# Fitting a nanobody to a SnoaL-like domain-containing protein

This site on a SnoaL-like domain-containing protein posed a problem of mixed chemistry: aromatic, aliphatic and proline residues lay among charged ones, largely on loops and helices. A binder had to cover the nonpolar surface without burying unpartnered charges. All structures and outcomes here are predictions from a structural model, plausible but untested by experiment.

Target sequence: MTKSAIKTNQAQIRQLIADQQEAICAKDVARIVSNYATEVIIFDIKPPFQTHGKEALRQVWSECLPYFPDSFEIETRDLNITVNDDLAVAHWLSHFTSIEVDHPAMQTWMRITAVCQRHQDEWQILHEHISVPFDPHTSQAVFTLNP

Starting nanobody: QVQLVESGGGLVQAGDSLRLSCAASGRTISTYAMAWFRQAPGKEREFVAAISAYKGKTYYADSVRGRFTISKDNAKNTVNLRMNSLKSEDTAIYYCAASNLVFPFPLSSPEWYQYWGQGTQVTVSS

Backbone model:
């Protein structure tokens, strides 16, 4: 794989992540899930233990988005993309912003890792893992930390 | 850890009122979504009422809307369910549930609640 092909693939994965975030802010479920593999595995910050498949993910977003604030934004930091042939790993930090104080925990910084696979010149998310730190002294997730 | 203990159940007649209370310990519930669910013998657990974590918005199952009122008392660290105009169909074990998830979620869905009480029996005779 040439250095030019690596830069192109990284730009495509960066755009995939940006498009997904824009779709979330628009509450567009079809666009949110469009770049996921049909048999994607999600380890989400919330139950269930894991989500199997794009259609299950579509149902989760459809169920939860009506309860989100009327408007919000997503801030992203520290995006890192490693590409090897048709496989890539991206990890970044993001949080919801520009929301009412009604949901202060929703503004917590999250750590996201995505495994992407290229299939017929299209990158798809094969696996995604979202987490926040866990405090072993309190046995609670921590929603107050910043990068 | 949040522990939840329900109280106030009992045997009443149709048309009566009853007040259930759920005492929380371990953490303050001011930032928790709280809900009541119920389960009649031989039936699946069903949603009764919920109150949102931050703005205190209330939600009710159609079968209890207008008759039941959920409230949260942050000073006493309790959530209450006032049940008016009780019917025999309200006979069930009533469970208190709590959650402080980072994402908004459908408050009527039991899978989103992290903590559960052991339940209190309400029996409504005709």
């Amino acid at each position: 794989m040439t250095k030019s092909a690596i830069k192109t693939n990284q730009a495509q994965i960066r755009q995939l992540i940006a498009d997904q975030q824009e779709a979330i802010c628009a509450k567009d479920v079809a666009r949110i899930v469009s770049n996921y593999a049909t048999e994607v595995i999600i380890f989400d910050i919330k139950p269930p233990f894991q989500t199997h498949g794009k259609e299950a993910l579509r149902q989760v977003w459809s169920e939860c988005l009506p309860y989100f604030p009327d408007s919000f934004e997503i801030e992203t930091r520290d995006l890192n993309i490693t590409v090897n042939d048709d496989l890539a790993v991206a990890h970044w930090l993001s949080h919801f912003t520009s929301i009412e104080v009604d949901h202060p925990a929703m503004q917590t910084w999250m750590r996201i890792t995505a495994v992407c696979q290229r299939h017929q010149d299209e990158w798809q998310i094969l696996h995604e893992h979202i987490s926040v730190p866990f405090d072993p002294h309190t046995s609670q997730a921590v929603f107050t930390l910043n990068p | 850890q949040v522990q939840l203990v329900e109280s106030g159940g009992g045997l009443v007649q149709a048309g009566d009122s009853l007040r259930l209370s759920c005492a929380a310990s371990g953490r303050t519930i001011s930032t928790y979504a709280m809900a009541w669910f119920r389960q009649a013998p031989g039936k699946e657990r069903e949603f009764v009422a919920a109150i949102s974590a931050y703005k205190g918005k209330t939600y009710y199952a159609d079968s209890v809307r207008g008759r039941f009122t959920i409230s949260k008392d942050n000073a006493k660290n309790t959530v209450n369910l006032r049940m008016n105009s009780l019917k025999s169909e309200d006979t069930a074990i009533y469970y208190c549930a709590a959650s402080n998830l980072v994402f908004p979620f459908p408050l009527s869905s039991p899978e989103w609640y992290q903590y559960w009480g052991q339940g209190t029996q309400v029996t409504v005779s005709s």

Numbering runs sequentially along each chain rather than following an antibody scheme. Mutations are always in the binder, and each mutant was compared with the template, the best design up to that point. The starting design had no reliable pose on the target.

## K55R and P106H

K55R in CDR2 and P106H in CDR3 were predicted to weaken binding. One kept a positive charge and the other replaced a rigid ring with a polar side chain. Neither template nor mutant docked convincingly, so contacts could not explain the loss.

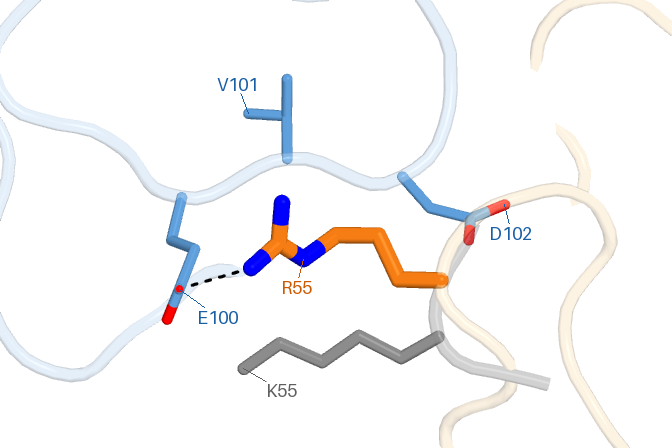
K55R beside target E100, V101 and D102, with the old side chain gray, the new one orange and target residues blue. Here and below, any dashes link polar atoms that lie close in one sampled model; some don't hold up in repeat predictions, and the text doesn't count them.

## Y54V and V102P

With Y54V in CDR2 and V102P in CDR3, predicted binding was essentially unchanged. A defined pose did emerge, with binder V54 against target V101 and binder P102 against target T108 and F143. That was not enough to replace the template.

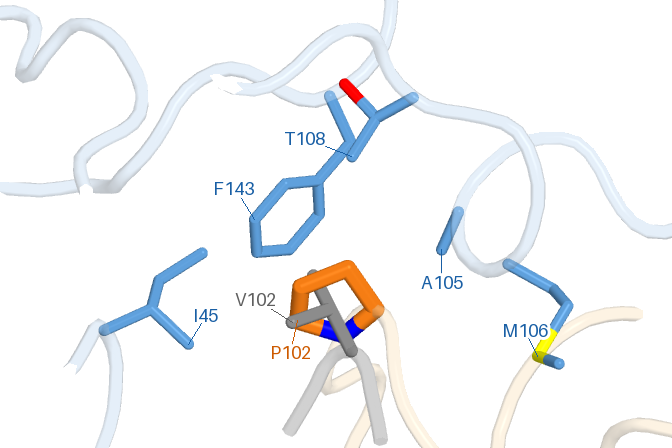
V102P among target I45, A105, M106, T108 and F143.

## F105R and W112L

The CDR3 pair F105R and W112L underperformed in silico. It removed two aromatic rings and added a charge, but the pose stayed uncertain, leaving no contacts to interpret.

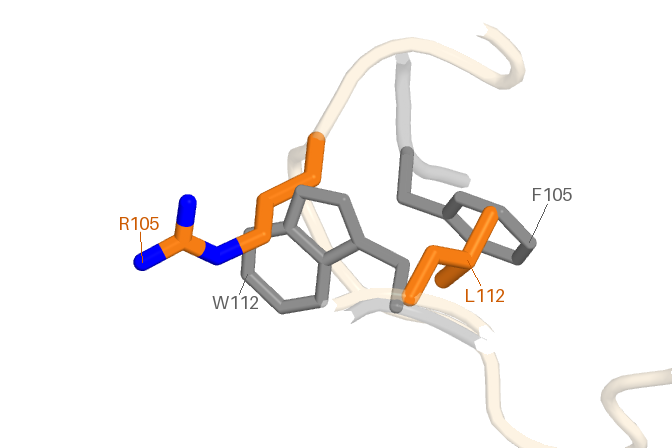
W112L and F105R, with the old binder overlaid on the new pose and no target residue near enough to draw.

## V102P and P104F

Combining V102P with P104F was predicted to strengthen binding, and this mutant became the template. The design now docked clearly: binder P102 rested on target A105 and F143, while binder F104 lay against target Y67, F68, P69, I99 and M106.

A phenyl ring suits such an aromatic and aliphatic patch, and proline may have steadied the loop. V102P had brought no gain alongside Y54V, which hinted that F104 mattered, though neither mutation was tested alone.

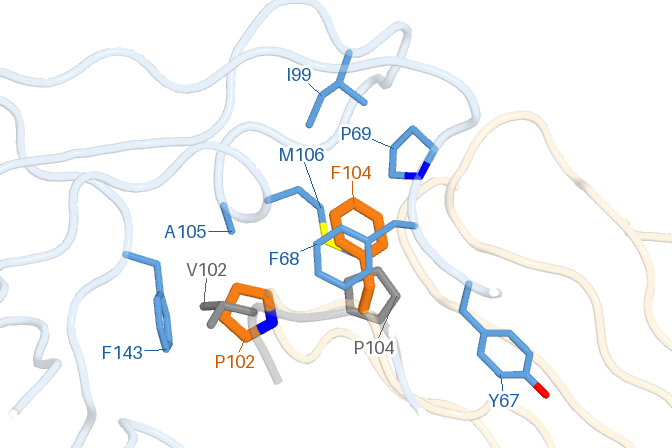
P104F and V102P with target Y67, F68, P69, I99, A105, M106 and F143.

## T31L, F103Y and F105M

Predicted binding was weaker with T31L, F103Y and F105M. In CDR1, binder T31 had touched target D102 and H103; leucine instead met target P104 and made a backbone hydrogen bond to target H103. Binder Y103 kept the phenylalanine's contacts with target I45 and K46. Binder M105 reached target K46, whereas F105 had only grazed target C64 and Y67. These plausible contacts did not account for the decline.

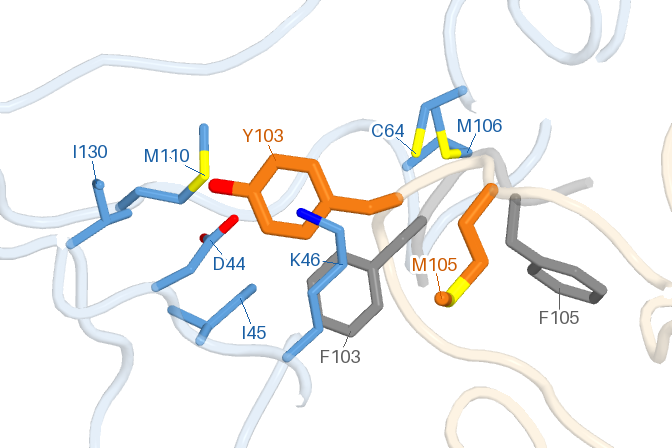
F103Y and F105M near target D44, I45, K46, C64 and M106.

## Y54M, F104S and L107N

Y54M, F104S and L107N sharply reduced predicted binding, and the pose became unreliable. Binder Y54 had covered target P69, I99, E100 and V101, and binder F104 and L107 had both leaned on target Y67. Small, polar serine and asparagine were probably poor covers for that nonpolar surface.

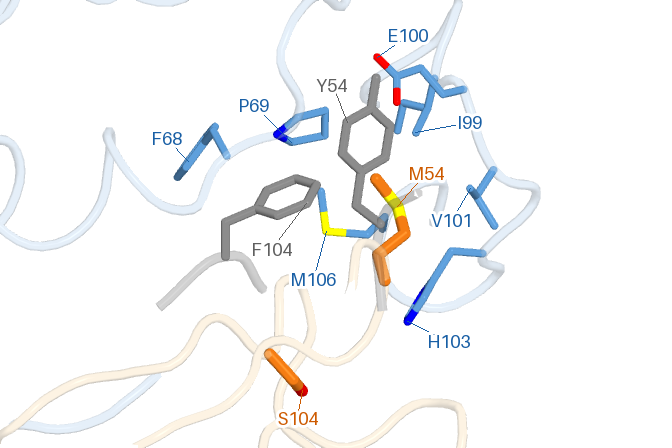
Y54M and F104S with target F68, P69, I99, E100, V101 and M106.

## F104L and F105L

The F104L and F105L mutant underperformed badly in silico. No clear pose survived, although both side chains stayed hydrophobic. Binder F105 had hardly touched the target, so the likelier cost was losing the broad, flat ring of binder F104 against target Y67, F68 and P69.

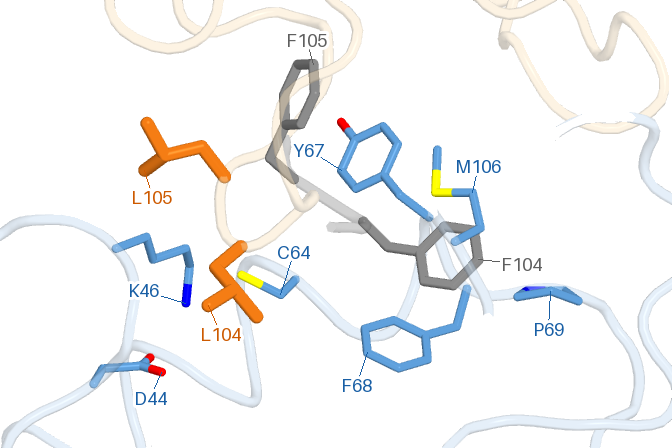
F104L and F105L overlaid on the earlier pose, near target K46, C64, Y67, F68 and P69.

## T31N and P106T

T31N with P106T was predicted to weaken binding. Binder N31 stayed on target H103 and hydrogen-bonded to the backbone of target D102. However, binder P106 had spanned target E63, C64 and Y67, and threonine retained only Y67. Binder F103 also lost target K46, and binder F104 lost target Y67, suggesting that the proline had helped position its neighbors.

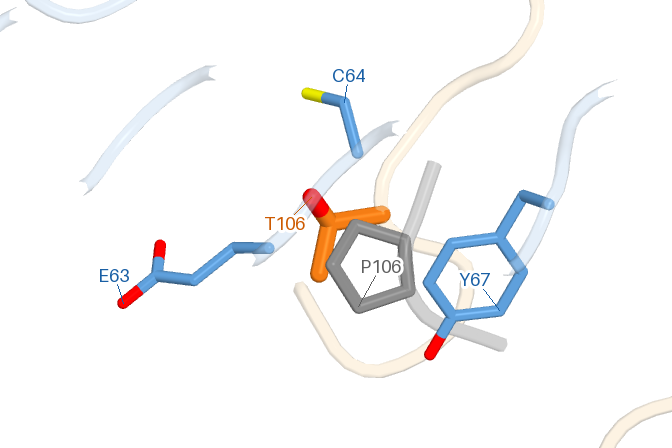
P106T facing target E63, C64 and Y67.

## F103E and P106I

Predicted binding was much weaker after F103E and P106I, with no dependable pose. Binder F103 had lain on target I45 and K46. Glutamate might in principle pair with that lysine, but it offers little to an isoleucine. Replacing binder P106 may also have loosened the loop at the target helix carrying E63 and Y67.

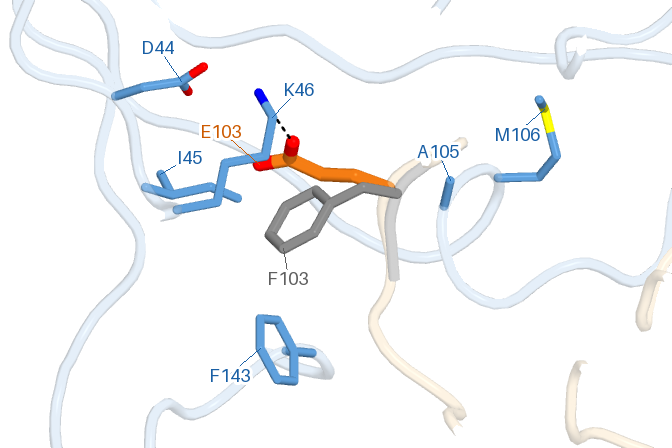
F103E near target D44, I45, K46 and F143.

## L101H, P102V and L107W

L101H, P102V and L107W together greatly reduced predicted binding. The mutant no longer docked convincingly. Binder L101 had only brushed target M106, while binder P102 had sat on target A105 and F143, and binder L107 on target Y67. Valine restored the starting residue, so F104 evidently could not hold the pose in this setting, though the histidine or bulky tryptophan could have been responsible.

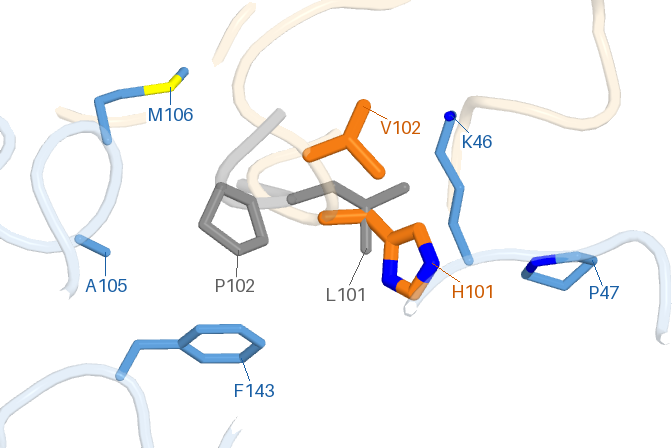
P102V and L101H overlaid on the earlier pose, with target K46, P47, A105, M106 and F143.

## Y59N and F104L

The pairing of Y59N and F104L underperformed in silico. Binder Y59, in CDR2, and binder F104 had both contacted target Y67, and without their rings the pose was uncertain. Leucine at binder position 104 had now fallen short with different partners, supporting a preference for an aromatic there.

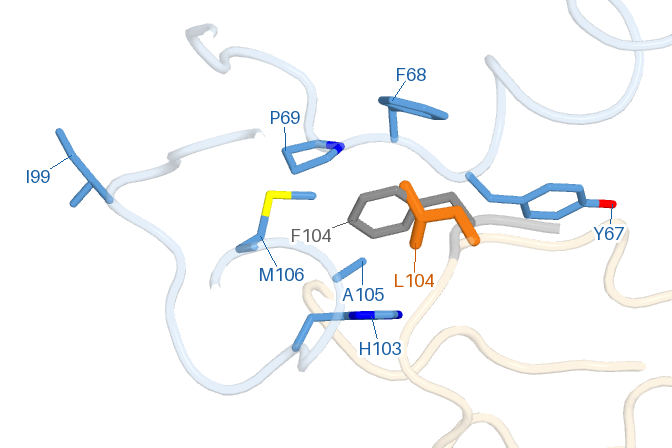
F104L among target Y67, F68, P69, I99 and M106.

## Y54F, F103L and F105L

Y54F, F103L and F105L gave weaker predicted binding. Binder F54 kept target V101 but traded target P69, I99 and E100 for H103 and M106. Binder L103 left target I45 and K46 and just skimmed target M106. Binder L105 picked up target K46, and binder F104 gained target F96. The new contacts apparently did not repay those surrendered.

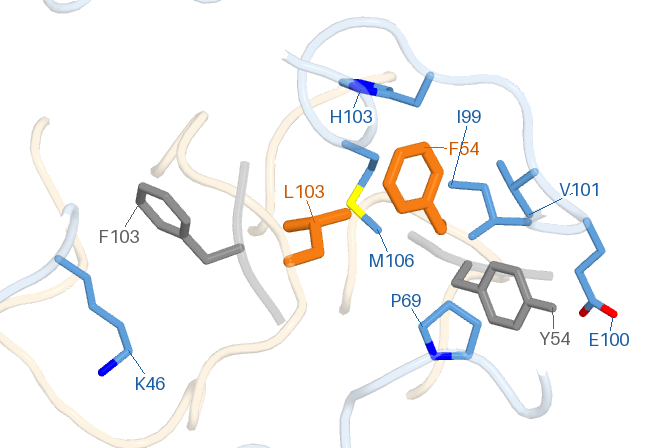
Y54F and F103L with target K46, P69, V101, H103 and M106.

## A53S and S109H

With A53S in CDR2 and S109H in CDR3, predicted binding was greatly improved, and the mutant became the template. Binder A53 had lightly touched target H103 and M106; serine grazed only H103. Binder H109 just reached target E63, where the serine had made no lasting contact. Meanwhile, binder T31 lost target H103 and binder Y54 lost target E100.

Both new side chains could offer polar groups to polar neighbors, but such faint contacts did not explain so large a gain.

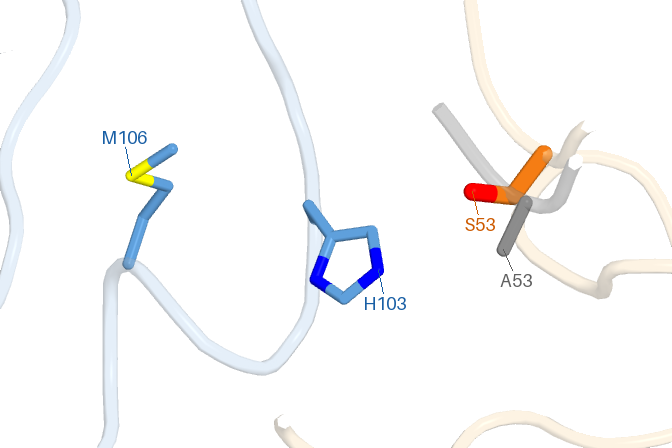
A53S beside target H103 and M106.

## P102G and F104P

P102G with F104P was predicted to weaken binding severely. In this template, binder P102 had rested on target P104, T108 and F143; glycine only brushed target A105, M106 and F143. Proline at binder position 104 kept target Y67, F68 and M106 but lost P69, H103 and A105. The pose shifted, and binder Y54 gained target H103. A floppier loop with a smaller anchor was a reasonable explanation.

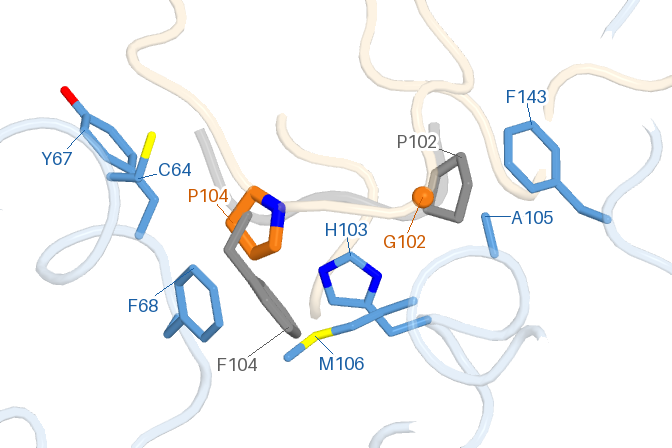
F104P and P102G with target Y67, F68, H103, A105, M106 and F143.

## F104P and W112Y

Predicted binding was reduced by F104P and W112Y. Binder Y112 kept the tryptophan's contact with target K46 and added packing and a backbone hydrogen bond at target P47. But proline at binder position 104 again missed target P69, H103 and A105, and binder F103 lost target F143. The shrunken anchor probably outweighed the new hydrogen bond.

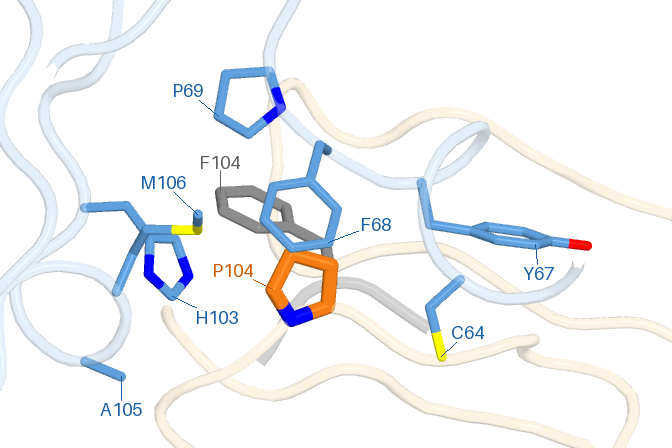
F104P near target Y67, F68, P69, H103, A105 and M106.

## P102L and F104P

The P102L and F104P mutant underperformed by a wide margin in silico. With no trustworthy pose, the contacts of binder P102 with target P104, T108 and F143 could no longer be placed. Both mutants pairing F104P with a change at binder position 102 fared worse against the template than the one that kept P102, suggesting that its rigid ring contributed too.

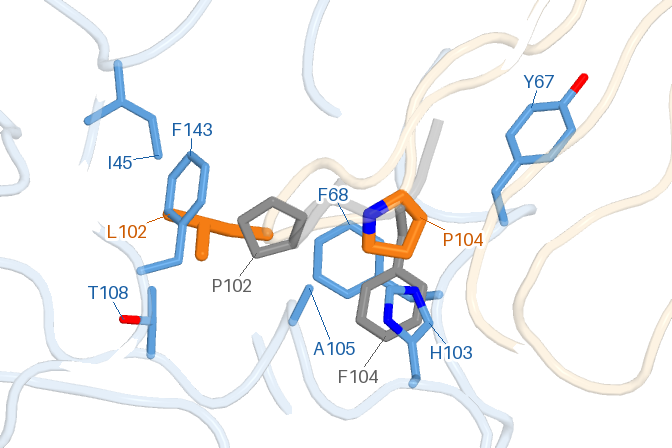
F104P and P102L with target I45, Y67, F68, A105, T108 and F143.

## Y54V, N100G and W112Y

Y54V, N100G and W112Y outperformed the template in silico and were carried forward. Binder V54 kept target P69 but gave up target V101. Binder G100, like the asparagine, only grazed target P104, and binder Y112 stayed on target K46. Binder F103 lost target F143.

No new contact explained the gain. Smaller side chains may have let the loops settle, but no single mutation could be credited.

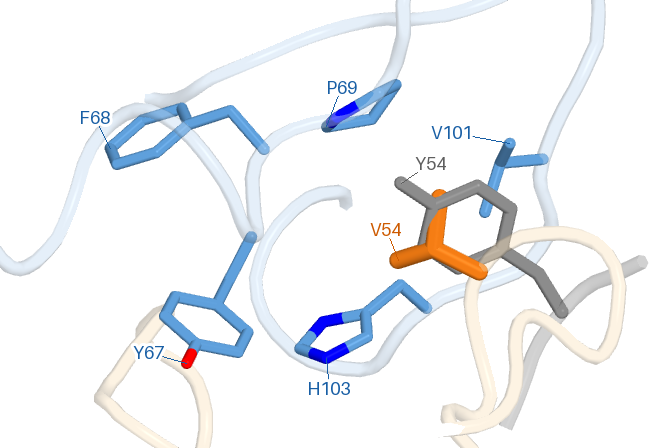
Y54V near target Y67, F68, P69, V101 and H103.

## P102L, F104L and P106F

Predicted binding was far weaker with P102L, F104L and P106F, and the pose was no longer reliable. Binder P102 had met target P104, T108 and F143, binder F104 the patch around target F68, and binder P106 target E63 and Y67. All three replacements were hydrophobic, so ring shape and backbone restraint probably mattered beyond greasiness.

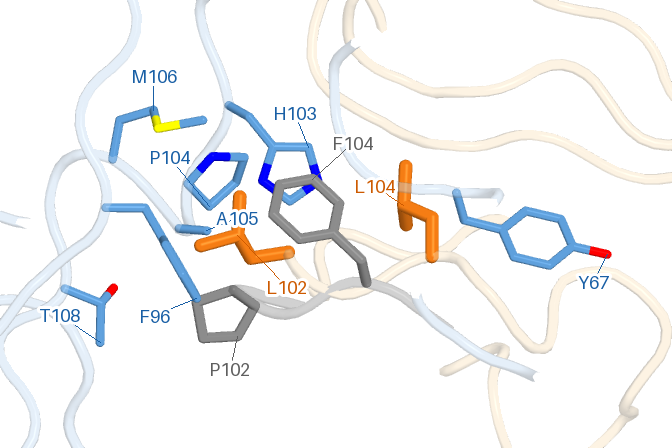
P102L and F104L overlaid on the earlier pose, with target Y67, F96, H103, P104, A105 and T108.

## What the target wants from a binder

The best design carried A53S, Y54V, N100G, V102P, P104F, S109H and W112Y. It had a confidently modelled interface and far stronger predicted binding than the start.

Final nanobody: QVQLVESGGGLVQAGDSLRLSCAASGRTISTYAMAWFRQAPGKEREFVAAISSVKGKTYYADSVRGRFTISKDNAKNTVNLRMNSLKSEDTAIYYCAASGLPFFFPLSHPEYYQYWGQGTQVTVSS

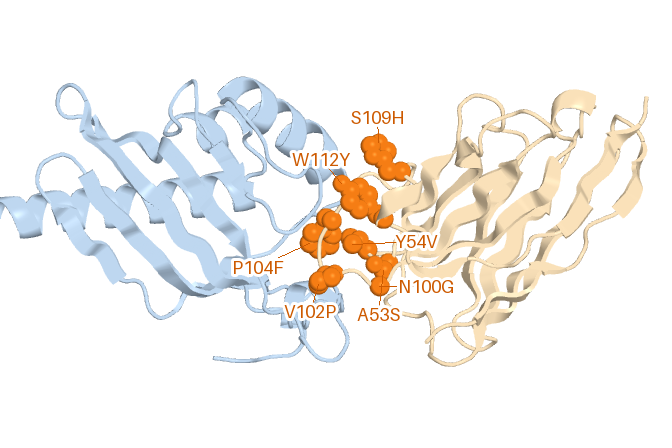
The final complex, with the target pale blue, the binder pale orange and side chains that differ from the start as orange spheres.

The predictions favored a ring-rich CDR3, centered on binder F104 against target Y67, F68, P69, H103 and A105. Prolines flanked it: binder P102 on target P104, T108 and F143, and binder P106 on target E63 and Y67. Binder F103 covered target I45 and K46, binder Y112 also met that lysine, and binder Y59 and L107 gathered around target Y67.

Around this core, the models favored small or polar residues. Binder S53 hydrogen-bonded to target H103, binder K55 formed a salt bridge with target E100, binder V54 touched target P69, and binder T31 lay on target D102 and P104. Binder G100 and H109 arrived in improved mutants without a clear contact role.

Mutations always came in groups, so individual preferences remain inferences. Still, the predictions argued against shrinking binder F104, even to leucine, replacing the prolines at binder positions 102 and 106, or putting a charge at binder position 103. They favored keeping that nonpolar core intact and placing polar partners around its rim.